# Shaping a minibinder for the phosphatase KdsC

The target is 3-deoxy-D-manno-octulosonate 8-phosphate phosphatase, KdsC, from Planctomycetota. The binding site centers on an exposed strand, flanked by helices and loops.

Target sequence: MDFSNIKMLVMDVDGVLTEGTVVIHEDGSESKFFSLVDGHGIKMWQRAGFRTALISGRASNATTVRAEQLGIEHVQQGCKKKLPAFEKLLDDMDMNADEVVYMGDDLLDLPLVRRAAFGVAVANAVNELKEHADYVTDKPGGRGAVREVIELVLKSTGHWDELMQRYLV

The starting binder, 82 residues long: SNEDDENSVELDQQIAIRELPNGDLLIIFVFIETINGKEYRAIEELLTHTPEGFTEEDNEETEEEYERELAKFLKMVEEAEQ

Predicted structure:
Amino acid sequence: MDFSNIKMLVMDVDGVLTEGTVVIHEDGSESKFFSLVDGHGIKMWQRAGFRTALISGRASNATTVRAEQLGIEHVQQGCKKKLPAFEKLLDDMDMNADEVVYMGDDLLDLPLVRRAAFGVAVANAVNELKEHADYVTDKPGGRGAVREVIELVLKSTGHWDELMQRYLV
Amino acid sequence: SNEDDENSVELDQQIAIRELPNGDLLIIFVFIETINGKEYRAIEELLTHTPEGFTEEDNEETEEEYERELAKFLKMVEEAEQ
């Protein structure tokens, strides 16, 4: 795979950053469980100079908080159709789909997986998404799927060894 | 491979951070240990307290100790993601 044109990672949230589980509390607020190794991967991705964005069909304050914690540049939530949201994101960021890695788990992600330069289905994705993806992760959403893809791209583009020096002291 | 014939242990962690309406934070860690393909999950919760959540029976040292432990947990998360 040639990743030399990649500039950005765009991710679904539920089933990609999470296992697809949402906890709804008695006061109506929500909690989502995010992988720590994914978060570390996202920070490495950003330190290498790459961009990040989220597109979620579900609006959730838990997503907003996690995105802020991770310094995710663009967050679009509550999207009934993800393709118009993706097209707007690309226009707003002055980017092309051929510069994007997209990660999804379900049929709403299919148009984005097909358009991205590198379309990824997580291990827990529906079969129909996996059939059209360029890559299917070994790790499931919420359990290292995002970290897996980040490592793949960073290693292939020559960024990994320099990033690792921070830890090889 | 002898590694497959002996104990294989994988460690994983998840986090949820929920901001409550009164400004308190609920921090939930899920520690996941996979031993020879079988998962074990442990959940640890830390609820911050508002100033109104402390009673006169609590002292300043207890409140300071609680705040130090919260900062330690938040720093641990930040460091794990650096």

Every structure and binding effect described here is computed, not measured. Each mutant is made from the best design so far, called the current lead, and compared with it.

## 1. D12->Q

Binder D12, on the first strand, forms a salt bridge with target R143. Does D12->Q weaken or strengthen the binder's grip?

Result: It is predicted to weaken it, so the starting design remains the current lead. No reliable bound structure emerges. Neutral glutamine cannot form the salt bridge, which this version of the binder may depend on.

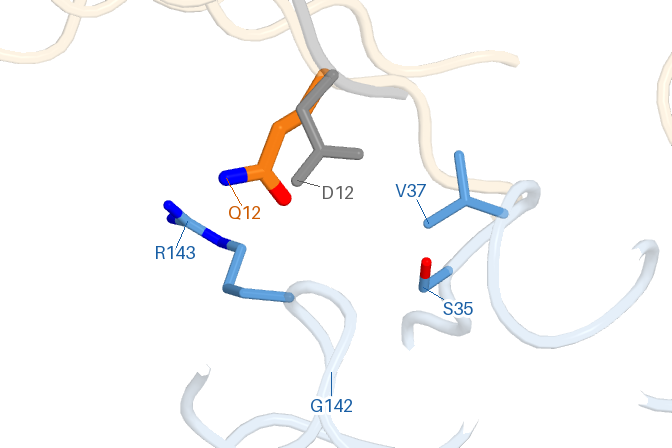
D12->Q, with the old side chain in gray, the new one in orange, and target S35, V37, G142 and R143 in blue. In every panel, a dashed line is a polar contact in that particular model; some don't hold up in repeat predictions, and the text doesn't count them.

## 2. Q13->P

Binder Q13 rests against target L36, and their backbones share a hydrogen bond. Could Q13->P weaken the interaction?

Result: Yes, weaker binding is predicted, and the change is dropped. The binder's placement is uncertain. Proline lacks a backbone amide hydrogen and fits strands poorly, so it probably disturbs the pairing.

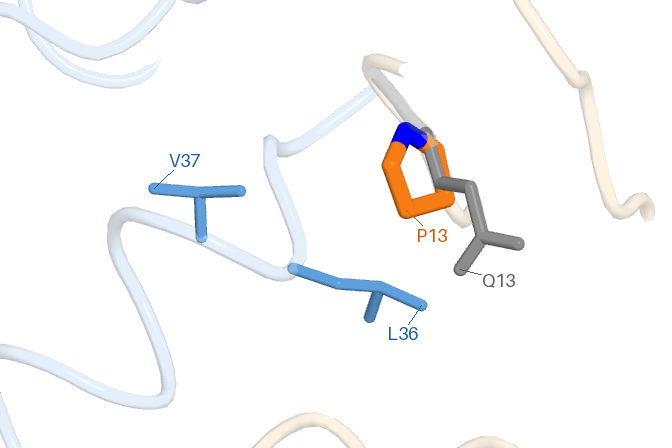
Q13->P beside target L36 and V37.

## 3. D12->Q, I15->M and I32->R

Binder D12 and second-strand I32 both contact target R143. Binder I15 pairs with the backbone of target F34 and touches L36. How would D12->Q, I15->M and I32->R together alter the interaction?

Result: They are expected to weaken it greatly, and the current lead stays. No dependable complex is predicted. Removing a negative charge and adding a positive one near target R143 could cause repulsion, but the changes cannot be judged separately here.

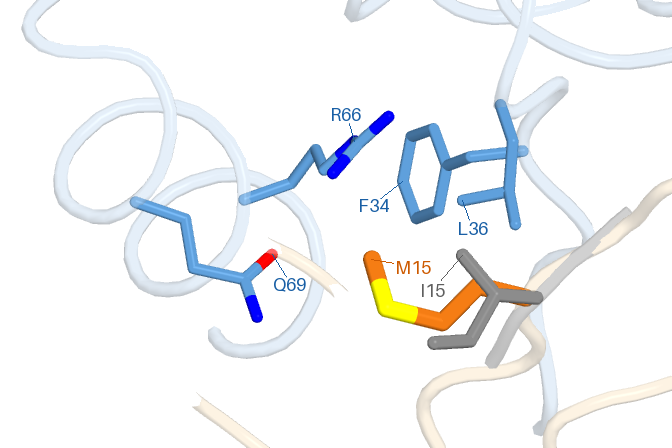
I15->M with target F34, L36, R66 and Q69.

## 4. Q14->E, I17->V and R18->K

On the binder's first strand, Q14 hydrogen-bonds to target E19 and G142, while I17 grazes target V65 and Q69. Binder R18 hydrogen-bonds to target H25 and S29 and forms a salt bridge with D27. Do Q14->E, I17->V and R18->K loosen or tighten the grip?

Result: They loosen the predicted grip sharply and are discarded. Without a trustworthy structure, the reasons are tentative: glutamate may repel target E19, and lysine may not reproduce arginine's spread of hydrogen bonds.

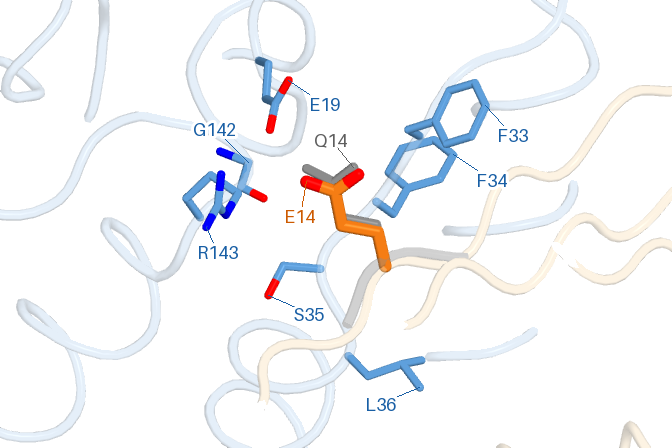
Q14->E amid target residues including E19, F33, F34 and G142.

## 5. A16->G

Binder A16, on the first strand, lies against target F33. Could A16->G weaken the interaction?

Result: Unlikely; it is predicted to strengthen it, and this mutant becomes the current lead. G16 only brushes target K32 and F33, and binder Q14 loses its contact with F33. However, binder I17 now meets target F34 and A62, and binder R18 meets target S31. Removing the methyl group may let the neighboring stretch of strand settle closer.

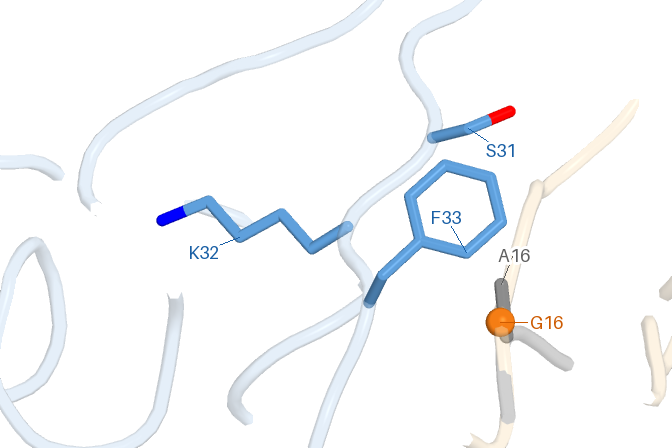
A16->G facing target S31, K32 and F33.

## 6. D12->I

In the current lead, binder D12 leans on target R143 and forms a salt bridge with it. How would D12->I affect the interaction?

Result: It is expected to weaken it, so D12 stays. Isoleucine reaches target L36, and contacts appear elsewhere, but the salt bridge goes, as do binder Q14's hydrogen bonds to target E19 and G142. In this setting, the losses seem to outweigh the gains.

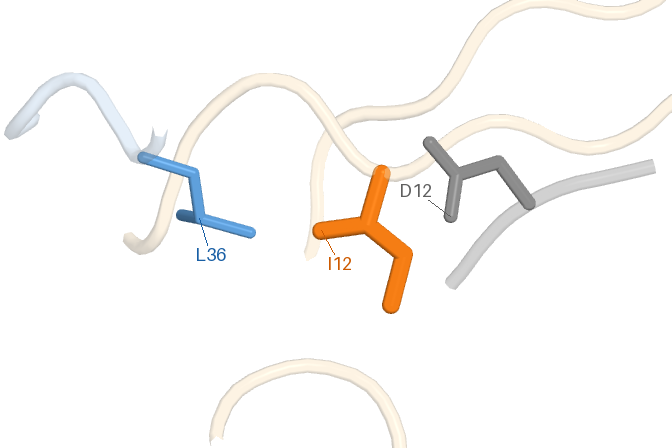
D12->I near target L36, with the old binder overlaid on the new pose.

## 7. I15->A

Besides its backbone bond to target F34, binder I15 now nestles against F34 and L36. Does I15->A weaken or strengthen the grip?

Result: It weakens the modelled grip and is not kept. The backbone bond survives, but the packing disappears, probably because alanine is too short to cover this hydrophobic patch.

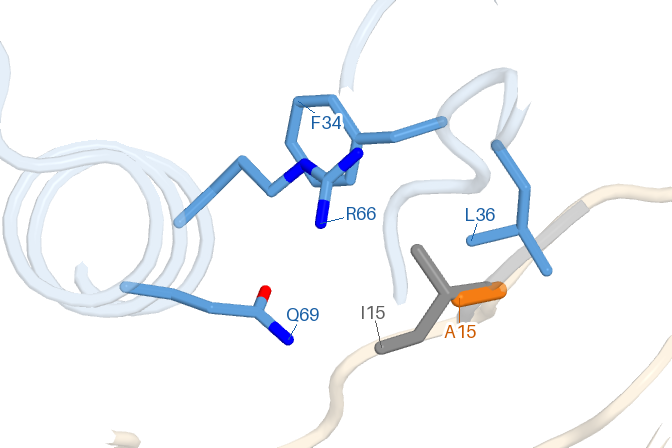
I15->A with target F34, L36, R66 and Q69.

## 8. N36->R

Binder N36 sits in a loop and makes no lasting contact with the target. Could N36->R weaken the interaction?

Result: Unlikely; predicted binding stays similar, and the current lead is unchanged. Arginine also finds no steady partner, so its charge presumably adds little.

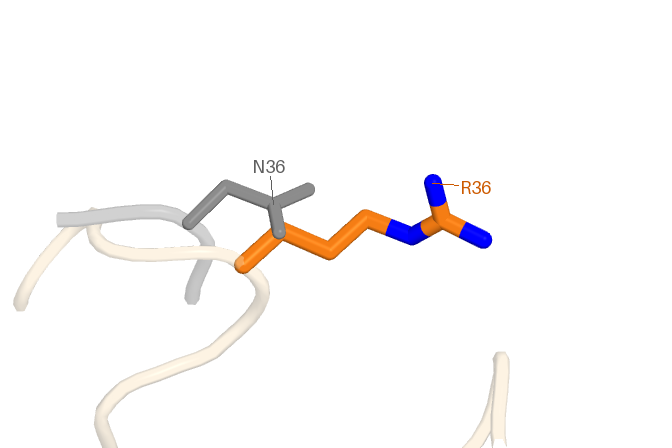
N36->R, with no target residue close enough to draw.

## 9. L25->V

Binder L25, on the second strand, touches target V65. How would L25->V alter the interaction?

Result: It is expected to make little difference, and L25 stays. The shorter valine loses the contact, which suggests that it contributes little here.

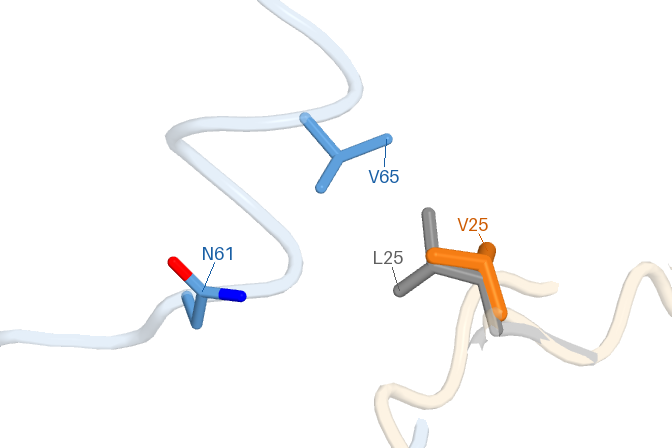
L25->V near target N61 and V65.

## 10. I15->Y

Binder I15 covers target F34 and L36. Does I15->Y loosen or tighten the grip?

Result: It is predicted to loosen it, so the current lead stands. Tyrosine keeps the backbone bond, contacts target L36, R66 and Q69, and hydrogen-bonds to Q69, but no longer packs against F34. The added contacts do not explain the decline, though a rigid, bulky ring may fit this space less comfortably.

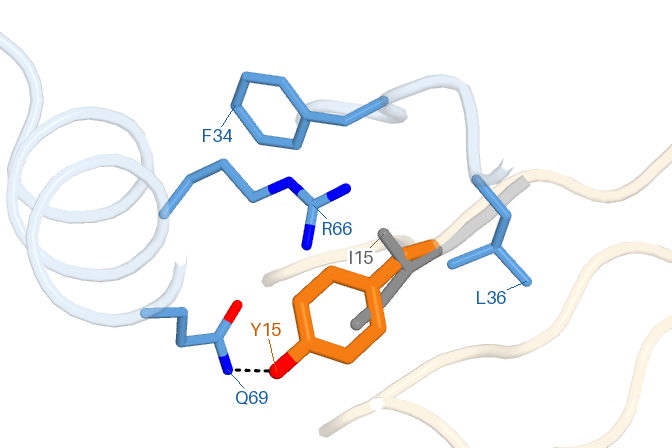
I15->Y with target F34, L36, R66 and Q69.

## 11. F54->I

Binder F54 lies in a loop, without consistent target contact. Could F54->I weaken the interaction?

Result: Unlikely; computed binding is about the same, and F54 is retained. Isoleucine does not engage the target either, which may be why the swap matters little.

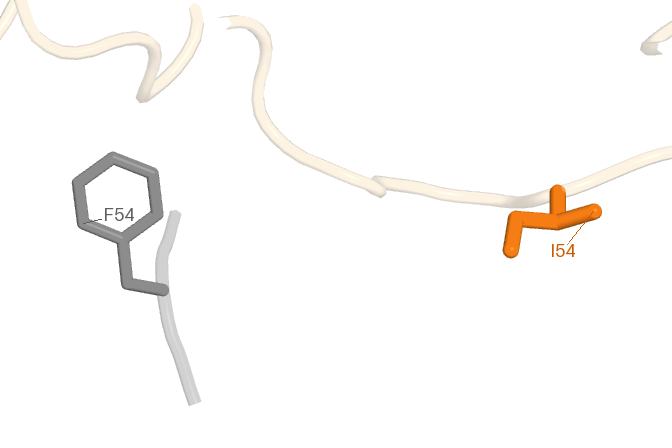
F54->I, with the old binder overlaid on the new pose and no target residue near enough to show.

## 12. Q13->N, R41->M and F54->L

Binder Q13 pairs with target L36, while binder F54 has no stable partner. Binder R41, on the third strand, forms a salt bridge with target E19, close to target R143. How would Q13->N, R41->M and F54->L affect the interaction?

Result: They are predicted to weaken it greatly, and none is kept. N13 preserves the contacts with target L36, and L54 reaches target Q69. M41 loses the salt bridge, while binder I32 and E39 let go of target R143. Disruption of this charged cluster is a plausible cause, although R41->M is not tested alone.

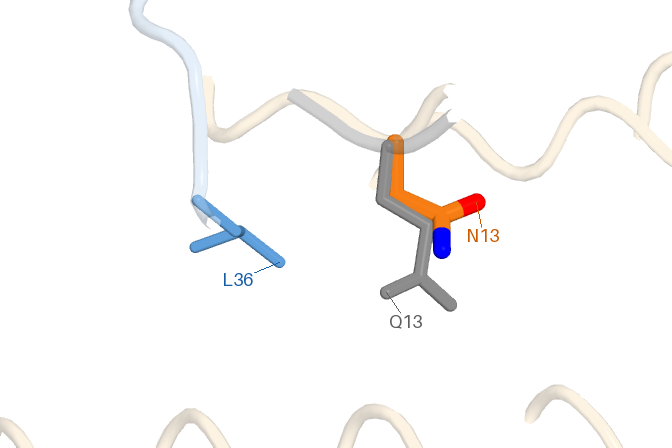
Q13->N beside target L36.

## 13. I15->M, T48->L and E65->T

Binder I15 lies against target F34 and L36. Binder T48, on the third strand, and E65, on the second helix, make no sustained target contact. Do I15->M, T48->L and E65->T weaken or strengthen the grip?

Result: They strengthen the predicted grip, and all three enter the current lead. M15 keeps the backbone bond to target F34 and the packing against L36. The binder shifts, bringing its Q14 against target F33 and its Y66 against target L36. Target R143 loses its packing with binder D12 and I32 and its salt bridge with binder E39. Flexible methionine may accommodate the shift, but no single change can take the credit.

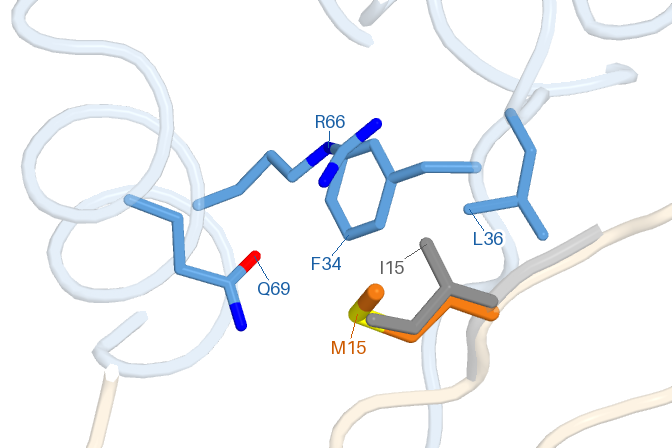
I15->M with target F34, L36, R66 and Q69.

## 14. N36->R

In the shifted binder, loop residue N36 still has no regular target partner. Could N36->R weaken the interaction now?

Result: Unlikely; binding is expected to stay similar, and the change is left out. R36 makes no steady contact, and binder Q14 slips off target F33 at no evident cost.

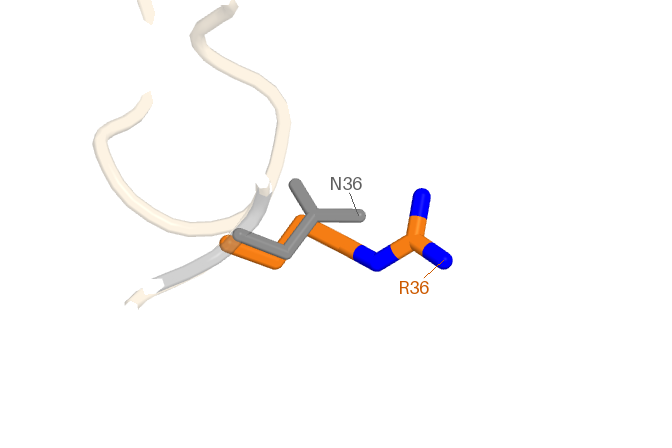
N36->R, with no target residue within drawing range.

## 15. D12->I

Binder D12 retains its salt bridge with target R143 but no longer packs against it. How would D12->I alter the interaction in this setting?

Result: It is predicted to strengthen it, and the mutant becomes the current lead. I12 only grazes target R143, and binder Q14 loses its packing against target F33, so the contacts do not explain the gain. The same change hurts in mutant 6; perhaps the shifted binder relies less on R143, letting isoleucine's preference for strands count.

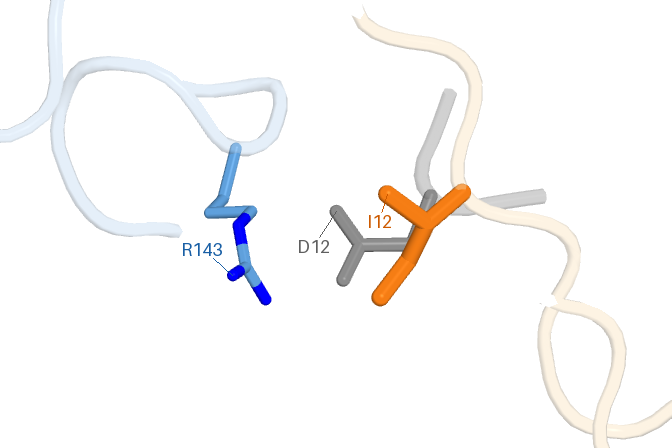
D12->I beside target R143.

## What KdsC wants from a binder

Mutant 15 is the best design overall, with far better predicted binding than the start and a confidently modelled interface. It carries D12->I, I15->M, A16->G, T48->L and E65->T.

Final sequence: SNEDDENSVELIQQMGIRELPNGDLLIIFVFIETINGKEYRAIEELLLHTPEGFTEEDNEETEETYERELAKFLKMVEEAEQ

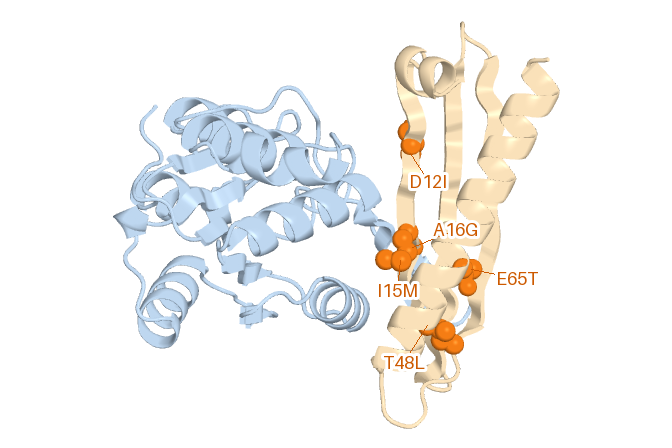
The whole final complex, with the target in pale blue, the binder in pale orange, and side chains that differ from the start as orange spheres.

The predictions favor a binder strand that pairs with the target's backbone, joining binder Q13, M15 and I17 to target L36, F34 and K32, respectively. They favor glycine over alanine at binder position 16, flanked by medium-sized hydrophobic side chains: M15 against target L36, R66 and Q69, and I17 against target F34, A62, V65 and R66.

Around this strand, binder I28 and V30 cover target F33, and aromatic binder F54 and Y66 rest on the target's helices. Binder R18 supplies a positive charge for target D27 and a hydrogen bond to target S29, while binder E19 hydrogen-bonds to target N61.

The predictions disfavor proline at binder position 13 and either alanine or tyrosine at 15. Combined changes also suggest caution about an acid at 14, lysine at 18, arginine at 32 or the loss of R41. Position 12 depends on its surroundings: aspartate is favored while the binder closely engages target R143, and isoleucine once the binder has shifted.